Engineer: The target is a DNA alkylation repair enzyme from Cytophagales, possibly just one domain of it, and the binder is a 63-residue minibinder.

Target: MDQLRSLGTEQTRNTYLRHGLGPNVFGVSYAHLGQLKKAFVGRGKDKDLAHQVALALWQSGNFEARTLATMIADPKQFSPAEAEAWVADVRNHALADTLAGLVAATPFAEQKAGEWTSQSAEFVQRTGYALLAKQAQQSALSDACLEAYISQIENHIPKAANRAKEGMNNALIAIGCRSETLRHMVEAAADRLGPVVIDHGDTACQTFVIRPYLEKVWARKASKI

Starting binder: MSEEYFLKKFEEEKKIFEEKGGDTSNIKPETVKEVIKYIKNMKNAELVFKYFLKFLFLLFKKR

The predicted pose of the binder on its target:
């Protein structure tokens, strides 16, 4: 029997609160959550049990429990109905991103990217754009589909809620990493939009500027030839 | 298994945790009841609840 011990620290809890991940946080680091994940995911692990524990953890409403839930849930068992229920509960950008990671591994990822990016609710839309970014990185979507998303993002960024806007900015970068054709389309869209202002709260976080970021990415790719 | 079974098991583990100096004042009984209703008909409900309680009390153990 493992001894029950607190993995949370006051310093990590205060960091989570400053990043807007509260109020239901206890300060368990992602490194410790990764260690807990190993009890459920890997060779010889019971995937049915892990998925059931994920559902129970999510039900608690705690940020760290929900983060762990997205890490141990079985993507093959995760249903569209469960995805809809979970995304409706998302209240911060960090949980949106980890949920997007889970959904990206499901067979319905493309459908949910389309549905959620079209929503106006901030964290549903954030999750949709985080999911889109992962699909772009995974070469899942056609170039024509990604071109349509560039136009969609350009049209909506000026009116987007703060964390959805950050998700849109991140998605543009991911699309621009896909090919040089898409890179130039993203850069042109970014030039038309001008600076994207994202409120990071009481943190030192800064917004990635699209053109300089993509220039660095593509310079690195060219030097590896 | 019934909701009463799981609630009794929660209270037993809560008592043990408190005897070891744990602080359960921030655990909302409604949250535990909702989790029980959600899991009670699962194939592995008892083992799932055991892992849920281990994680739950891990969050509230003082350093």
């Amino acid at each position: 029997m493992d001894q029950l011990r607190s993995l949370g620290t006051e310093q990590t809890r205060n960091t989570y609160l400053r990043h807007g991940l509260g109020p239901n946080v206890f300060g368990v680091s992602y490194a410790h959550l990764g260690q807990l994940k190993k009890a459920f995911v890997g060779r010889g692990k019971d995937k049915d049990l892990a998925h059931q524990v994920a559902l129970a953890l999510w039900q608690s409403g705690n940020f760290e429990a929900r983060t762990l839930a997205t890490m141990i849930a079985d993507p093959k068992q995760f249903s569209p109905a469960e995805a809809e229920a979970w995304v409706a509960d998302v209240r911060n950008h960090a949980l949106a991103d980890t949920l997007a990671g889970l959904v990206a591994a499901t067979p319905f990822a493309e459908q949910k990217a389309g549905e959620w990016t079209s929503q106006s609710a901030e964290f549903v839309q954030r999750t949709g754009y985080a999911l889109l970014a992962k699909q772009a990185q995974q070469s899942a979507l056609s170039d024509a589909c990604l071109e349509a998303y560039i136009s969609q993002i350009e049209n909506h960024i000026p009116k987007a809620a703060n964390r959805a806007k950050e998700g849109m900015n991140n998605a543009l970068i991911a699309i621009g990493c896909r090919s040089e054709t898409l890179r130039h389309m993203v850069e042109a869209a970014a030039d038309r939009l001008g600076p994207v202002v994202i409120d990071h709260g009481d943190t030192a976080c800064q917004t990635f500027v699209i053109r300089p970021y993509l220039e660095k990415v593509w310079a690195r790719k060219a030097s590896k030839i | 298994m019934s909701e009463e079974y799981f609630l009794k098991k929660f209270e037993e583990e809560k008592k043990i945790f408190e005897e070891k100096g744990g602080d359960t004042s921030n655990i909302k009984p409604e949250t535990v009841k909702e989790v029980i209703k959600y899991i009670k008909n699962m194939k592995n409900a008892e083992l799932v609840f055991k892992y849920f309680l281990k994680f739950l009390f891990l969050l509230f153990k003082k350093r």

What is the site like?

Analyst: It is mostly helical. The target offers nonpolar side chains such as Leu36, Phe40, Val53, Leu55, Ala56 and Leu57, alongside polar Gln52, Gln59 and Ser60, with Phe26 on a loop. All the structures and outcomes here are computed predictions, unverified by measurement.

Engineer: How does the E34H mutant rank against the starting design?

Analyst: Below it in predicted binding. Glu34, in binder helix 2, only grazes the target's Gln59. The mutant has no reliable pose, so contacts do not explain the loss.

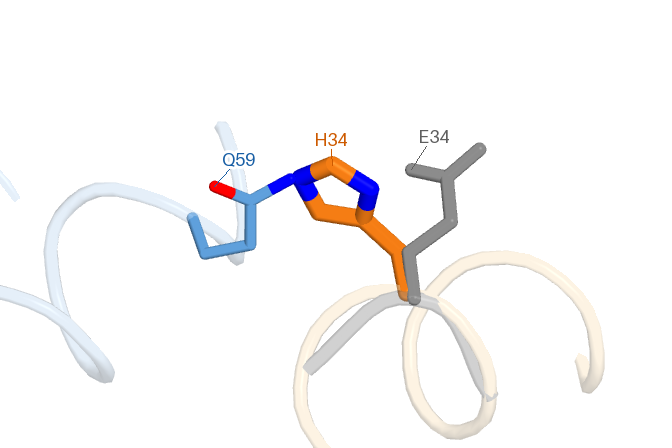
E34H laid onto the earlier pose near target Gln59, with the old side chain gray, the new one orange and target residues blue. In every panel, a dashed line is a polar contact in that particular model; some don't hold up in repeat predictions, and the text doesn't count them.

Engineer: Does V48I make this a weaker binder or not?

Analyst: It is predicted to be weaker. Val48, in binder helix 3, rests against the target's Gln52 and Val53, and the mutant cannot be placed with confidence. Even one extra carbon may be hard to fit here.

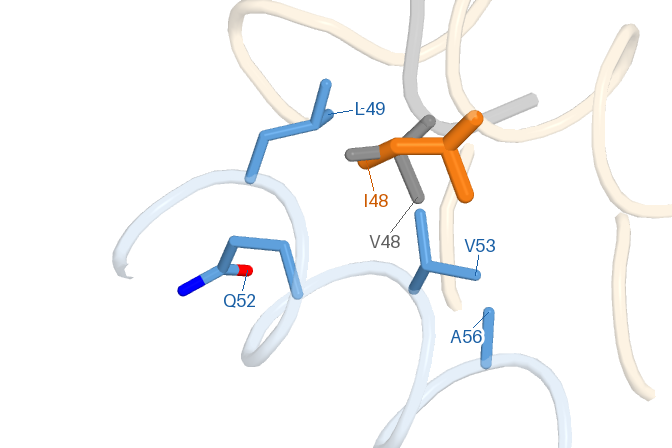
V48I with target Leu49, Gln52, Val53 and Ala56.

Engineer: Is N44M predicted to strengthen or weaken binding?

Analyst: Predicted to weaken it. Asn44, on a binder loop, hydrogen-bonds to the target's Gln52 through both backbone and side chain. Methionine lacks the side-chain amide, which may account for the loss, though its pose is uncertain.

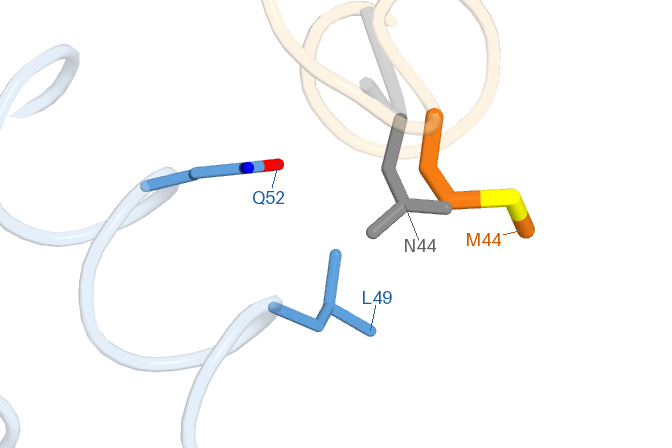
N44M laid onto the earlier pose, with target Leu49 and Gln52.

Engineer: In which direction, if any, does F60Y move binding?

Analyst: Predicted binding stays about the same. At the end of binder helix 3, either ring lies against the target's Phe26, so the added hydroxyl seems to matter little.

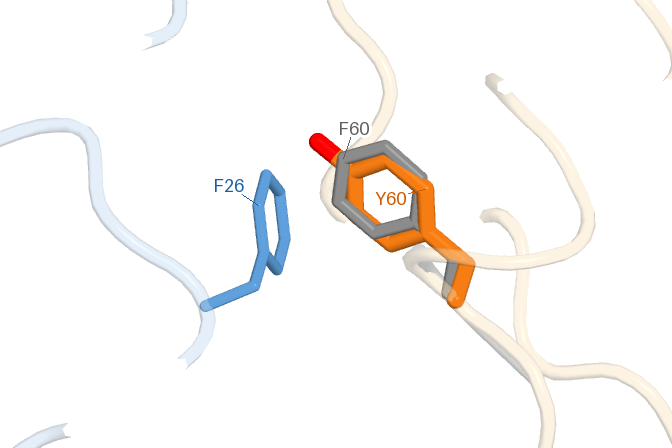
F60Y with target Phe26.

Engineer: Characterise the outcome of F55K.

Analyst: Greatly impaired binding is predicted. Phe55, in binder helix 3, sits among the target's Leu36, Leu57, Glu64, Ala65 and Leu68. The mutant has no dependable pose, probably because burying a charge in that largely nonpolar pocket is costly.

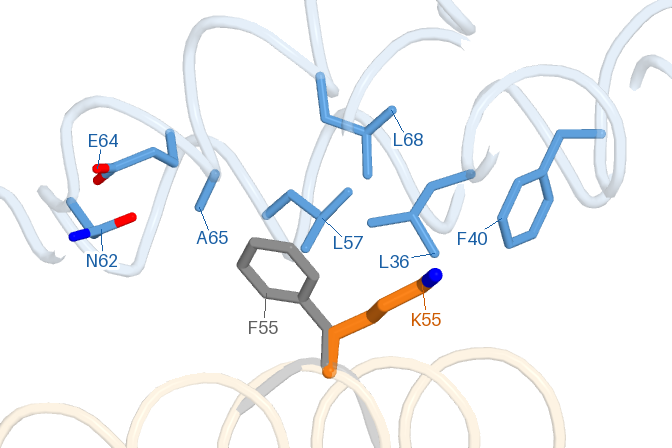
F55K laid onto the earlier pose, with target Leu36, Phe40, Leu57, Glu64 and Leu68.

Engineer: Where does I39W rank against the best design so far?

Analyst: Far below it in modelled binding. Ile39, in binder helix 2, meets the target's small Ala56. Tryptophan is probably too bulky for such a close approach, though no trustworthy pose shows this.

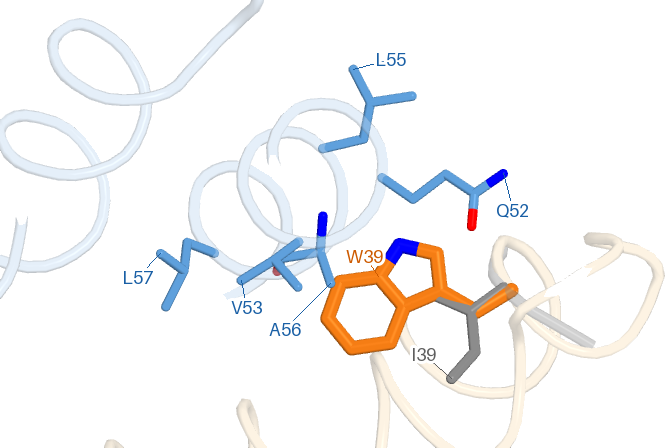
I39W laid onto the earlier pose, with target Gln52, Leu55 and Ala56.

Engineer: Would Y38K give a weaker binder or not?

Analyst: A much weaker one is predicted, so the start remains the best design so far. Tyr38, in binder helix 2, lies against the target's Leu55 and Gln59. The mutant's placement is uncertain, but flexible, charged lysine is presumably a poor substitute for a broad ring.

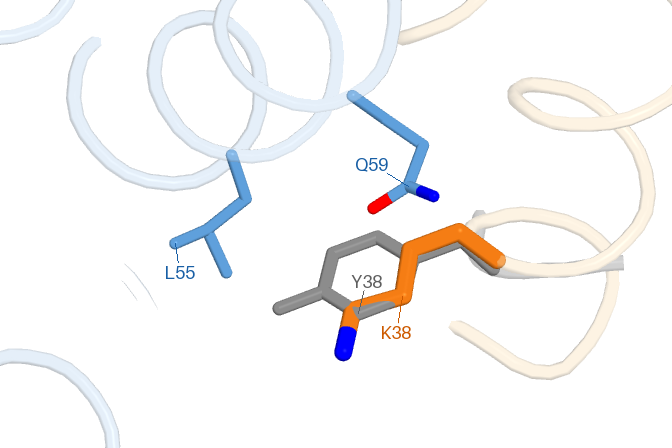
Y38K with target Leu55 and Gln59.

Engineer: Should F60A strengthen or weaken binding?

Analyst: It is predicted to strengthen it greatly, and is carried forward. Alanine still touches the target's Phe26 from the end of helix 3. Elsewhere, binder Asn26 reaches target Phe26, binder Phe52 reaches target Leu57, and binder Phe55 trades target Ala65 for Phe40. Since phenylalanine and tyrosine fare alike, a large ring here may keep the binder from settling into place.

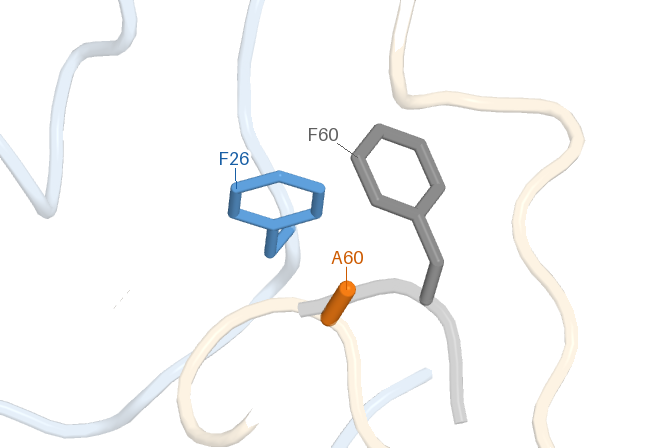
F60A with target Phe26.

Engineer: Which way, if any, does binding move when M42F is added?

Analyst: Upward: predicted binding improves, making F60A+M42F the best design so far. This binder loop position touches the target's Gln52 and Leu55 before and after, and binder Leu56 now meets target Phe26. A rigid ring may cover the same patch better than flexible methionine.

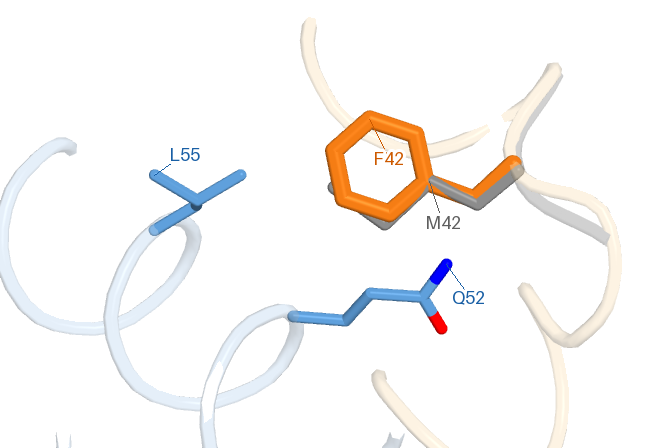
M42F with target Gln52 and Leu55.

Engineer: How would you characterise L59F?

Analyst: Essentially unchanged binding is expected, so leucine stays. In the best design so far, Leu59 of binder helix 3 contacts the target's Phe26, Val28, Leu36, Glu64 and Ala65. Phenylalanine keeps these and adds Leu33. Binder Leu58 gains packing and a backbone hydrogen bond with target Leu7, and binder Ala60 gains a backbone hydrogen bond to target Ser6. However, Ala60 leaves target Phe26 and binder Arg63 leaves Ser6, so gains and losses may cancel.

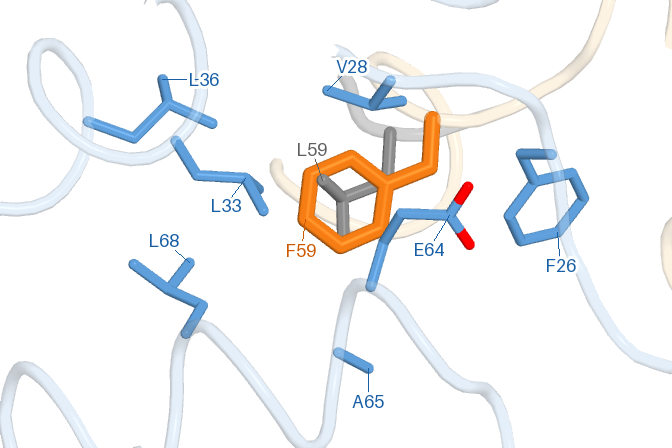
L59F with target Phe26, Val28, Leu33, Leu36, Glu64 and Ala65.

Engineer: How does V48A rank against the best design so far?

Analyst: Below it in predicted binding. Binder Val48 touches both Gln52 and Val53 of the target, while alanine reaches only Gln52. Binder Asn44 gains a backbone hydrogen bond to Gln52, binder Arg63 moves from target Ser6 to Phe26, and binder Asn26 loses Phe26. Alanine seems too small to fill the space.

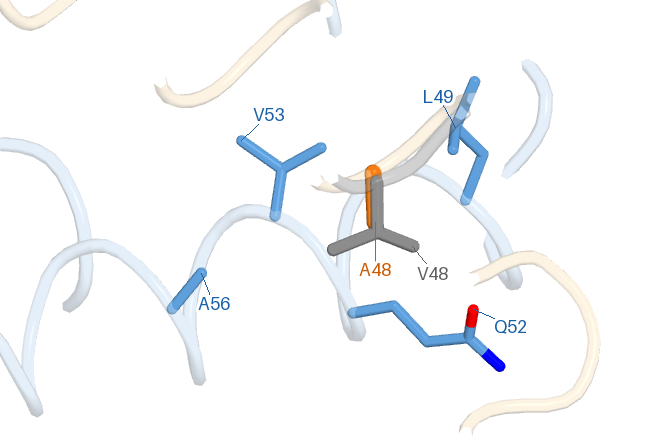
V48A with target Leu49, Gln52, Val53 and Ala56.

Engineer: Is the V35E mutant a weaker binder or not?

Analyst: Far weaker, by prediction. Val35, in binder helix 2, nestles against the target's Ala56, Gln59 and Ser60. Glutamate keeps Ala56 and Gln59 and hydrogen-bonds to the Ser60 backbone. Binder Tyr38 gains target Ala56, and binder Asn44 bonds to target Gln52, but binder Thr31 loses Ser60 and binder Phe52 loses target Ala56 and Leu57. The new bonds probably cannot repay a partly buried charge and disturbed packing.

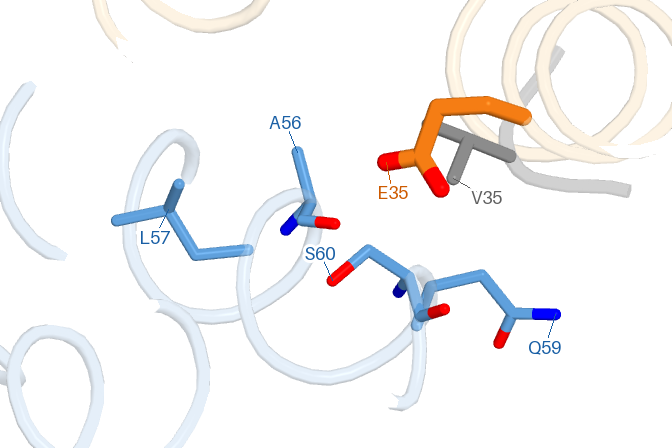
V35E with target Ala56, Leu57, Gln59 and Ser60.

Engineer: Is F55L expected to strengthen or weaken binding?

Analyst: Expected to strengthen it, so F60A+M42F+F55L becomes the best design so far. Leucine keeps the ring's contacts with the target's Leu36, Phe40, Leu57 and Leu68 but gives up Val53, and binder Arg63 leaves target Ser6. Contacts alone do not explain the gain; a smaller nonpolar side chain may fit with less strain.

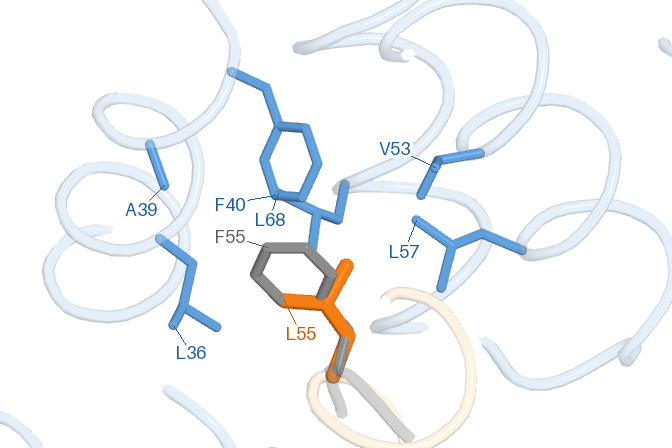
F55L with target Leu36, Phe40, Val53, Leu57 and Leu68.

Engineer: For E34V, what is the direction of any change?

Analyst: Sharply downward in predicted binding. Binder Glu34 still only brushes the target's Gln59, and the mutant has no reliable pose. Since histidine also loses ground, glutamate may contribute through its charge or by stabilising helix 2.

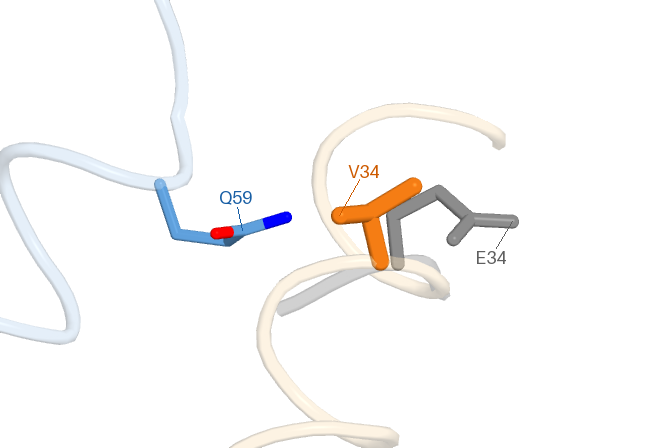
E34V laid onto the earlier pose, with target Gln59.

Engineer: Describe the outcome of L58S.

Analyst: Severely impaired binding is predicted. Leu58, in binder helix 3, only skims the target's Leu36, and serine skims His32 and Leu36. Such faint contacts do not explain the drop, but small, polar serine may weaken the helix or its packing.

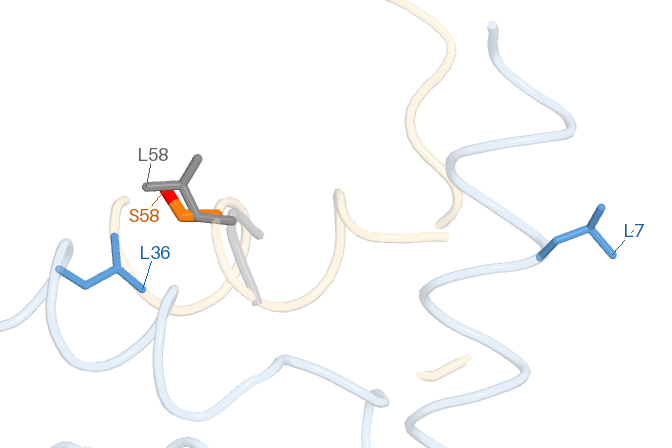
L58S with target Leu7 and Leu36.

Engineer: Where does K50V stand against the best design so far?

Analyst: Far below it in computed binding. Neither lysine nor valine at this position in binder helix 3 makes lasting contact with the target. The cause may be indirect, such as the lost charge or valine's lower tendency to form helices.

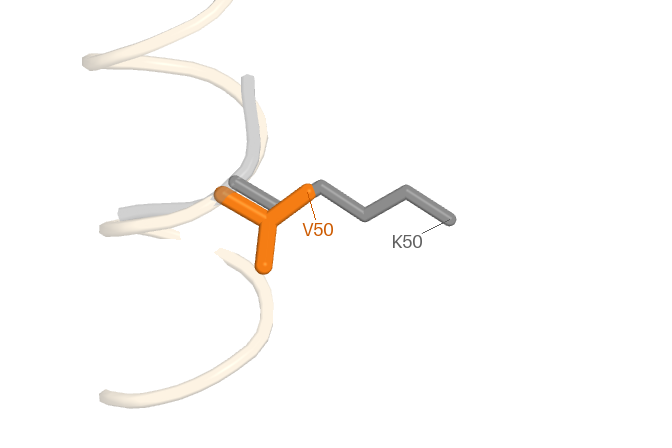
K50V, with no target residue close enough to draw.

Engineer: Does L55Y make the binder weaker or not?

Analyst: It is predicted to be much weaker. Binder Leu55 touches the target's Leu36, Phe40, Leu57 and Leu68, while tyrosine retains only Leu36 and Phe40. The pocket accepts phenylalanine, so the hydroxyl's extra length and polarity are the likely problem.

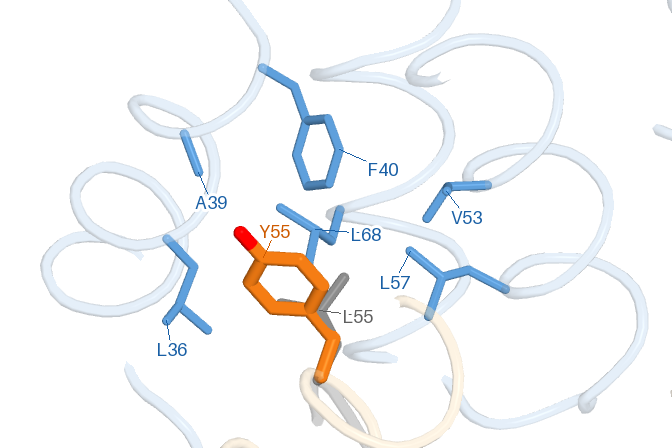
L55Y with target Leu36, Phe40, Leu57 and Leu68.

Engineer: Is V48Y predicted to strengthen or weaken binding?

Analyst: Predicted to weaken it greatly. Binder Val48 fits against the target's Gln52 and Val53, whereas the mutant cannot be placed reliably. With alanine and isoleucine also worse, the space appears suited to valine's size.

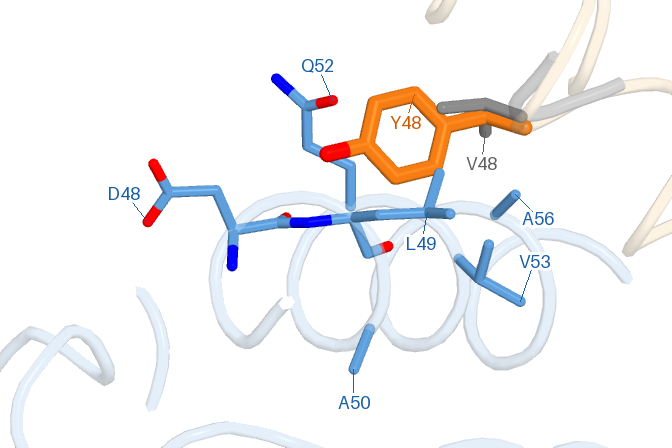
V48Y laid onto the earlier pose, with target Leu49, Gln52, Val53 and Ala56.

Engineer: Which design ranks best overall?

Analyst: M42F+F55L+F60A. It is predicted to bind far better than the start, and its interface is modelled with confidence.

Its sequence: MSEEYFLKKFEEEKKIFEEKGGDTSNIKPETVKEVIKYIKNFKNAELVFKYFLKLLFLLAKKR

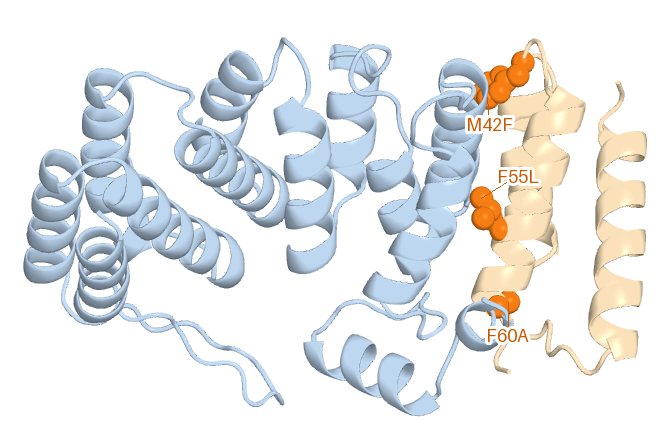
The final complex, with the target pale blue, the binder pale orange and the side chains that differ from the start as orange spheres.

Engineer: What does this target want from a binder?

Analyst: The predictions favor a mostly nonpolar face with closely matched side-chain sizes. On binder helix 3, that means leucine at 55 for the target's pocket of Leu36, Phe40, Leu57 and Leu68, and valine at 48 against target Gln52 and Val53. Near target Phe26, they favor small alanine at 60 and accept leucine or phenylalanine at 59. Binder Tyr51 and Phe52 also line the interface, though no mutant tests them.

On binder helix 2, they favor Val35 and Ile39 against target Ala56, and the Tyr38 ring over target Leu55 and Gln59. In the following loop, phenylalanine at 42 suits target Gln52 and Leu55.

They argue against charged replacements at binder positions 35, 38 and 55, large rings at 39, 48 and 60, tyrosine at 55 and methionine in place of Asn44. They also favor keeping the binder's Glu34, Lys50 and Leu58, which appear to matter despite little or no contact with the target.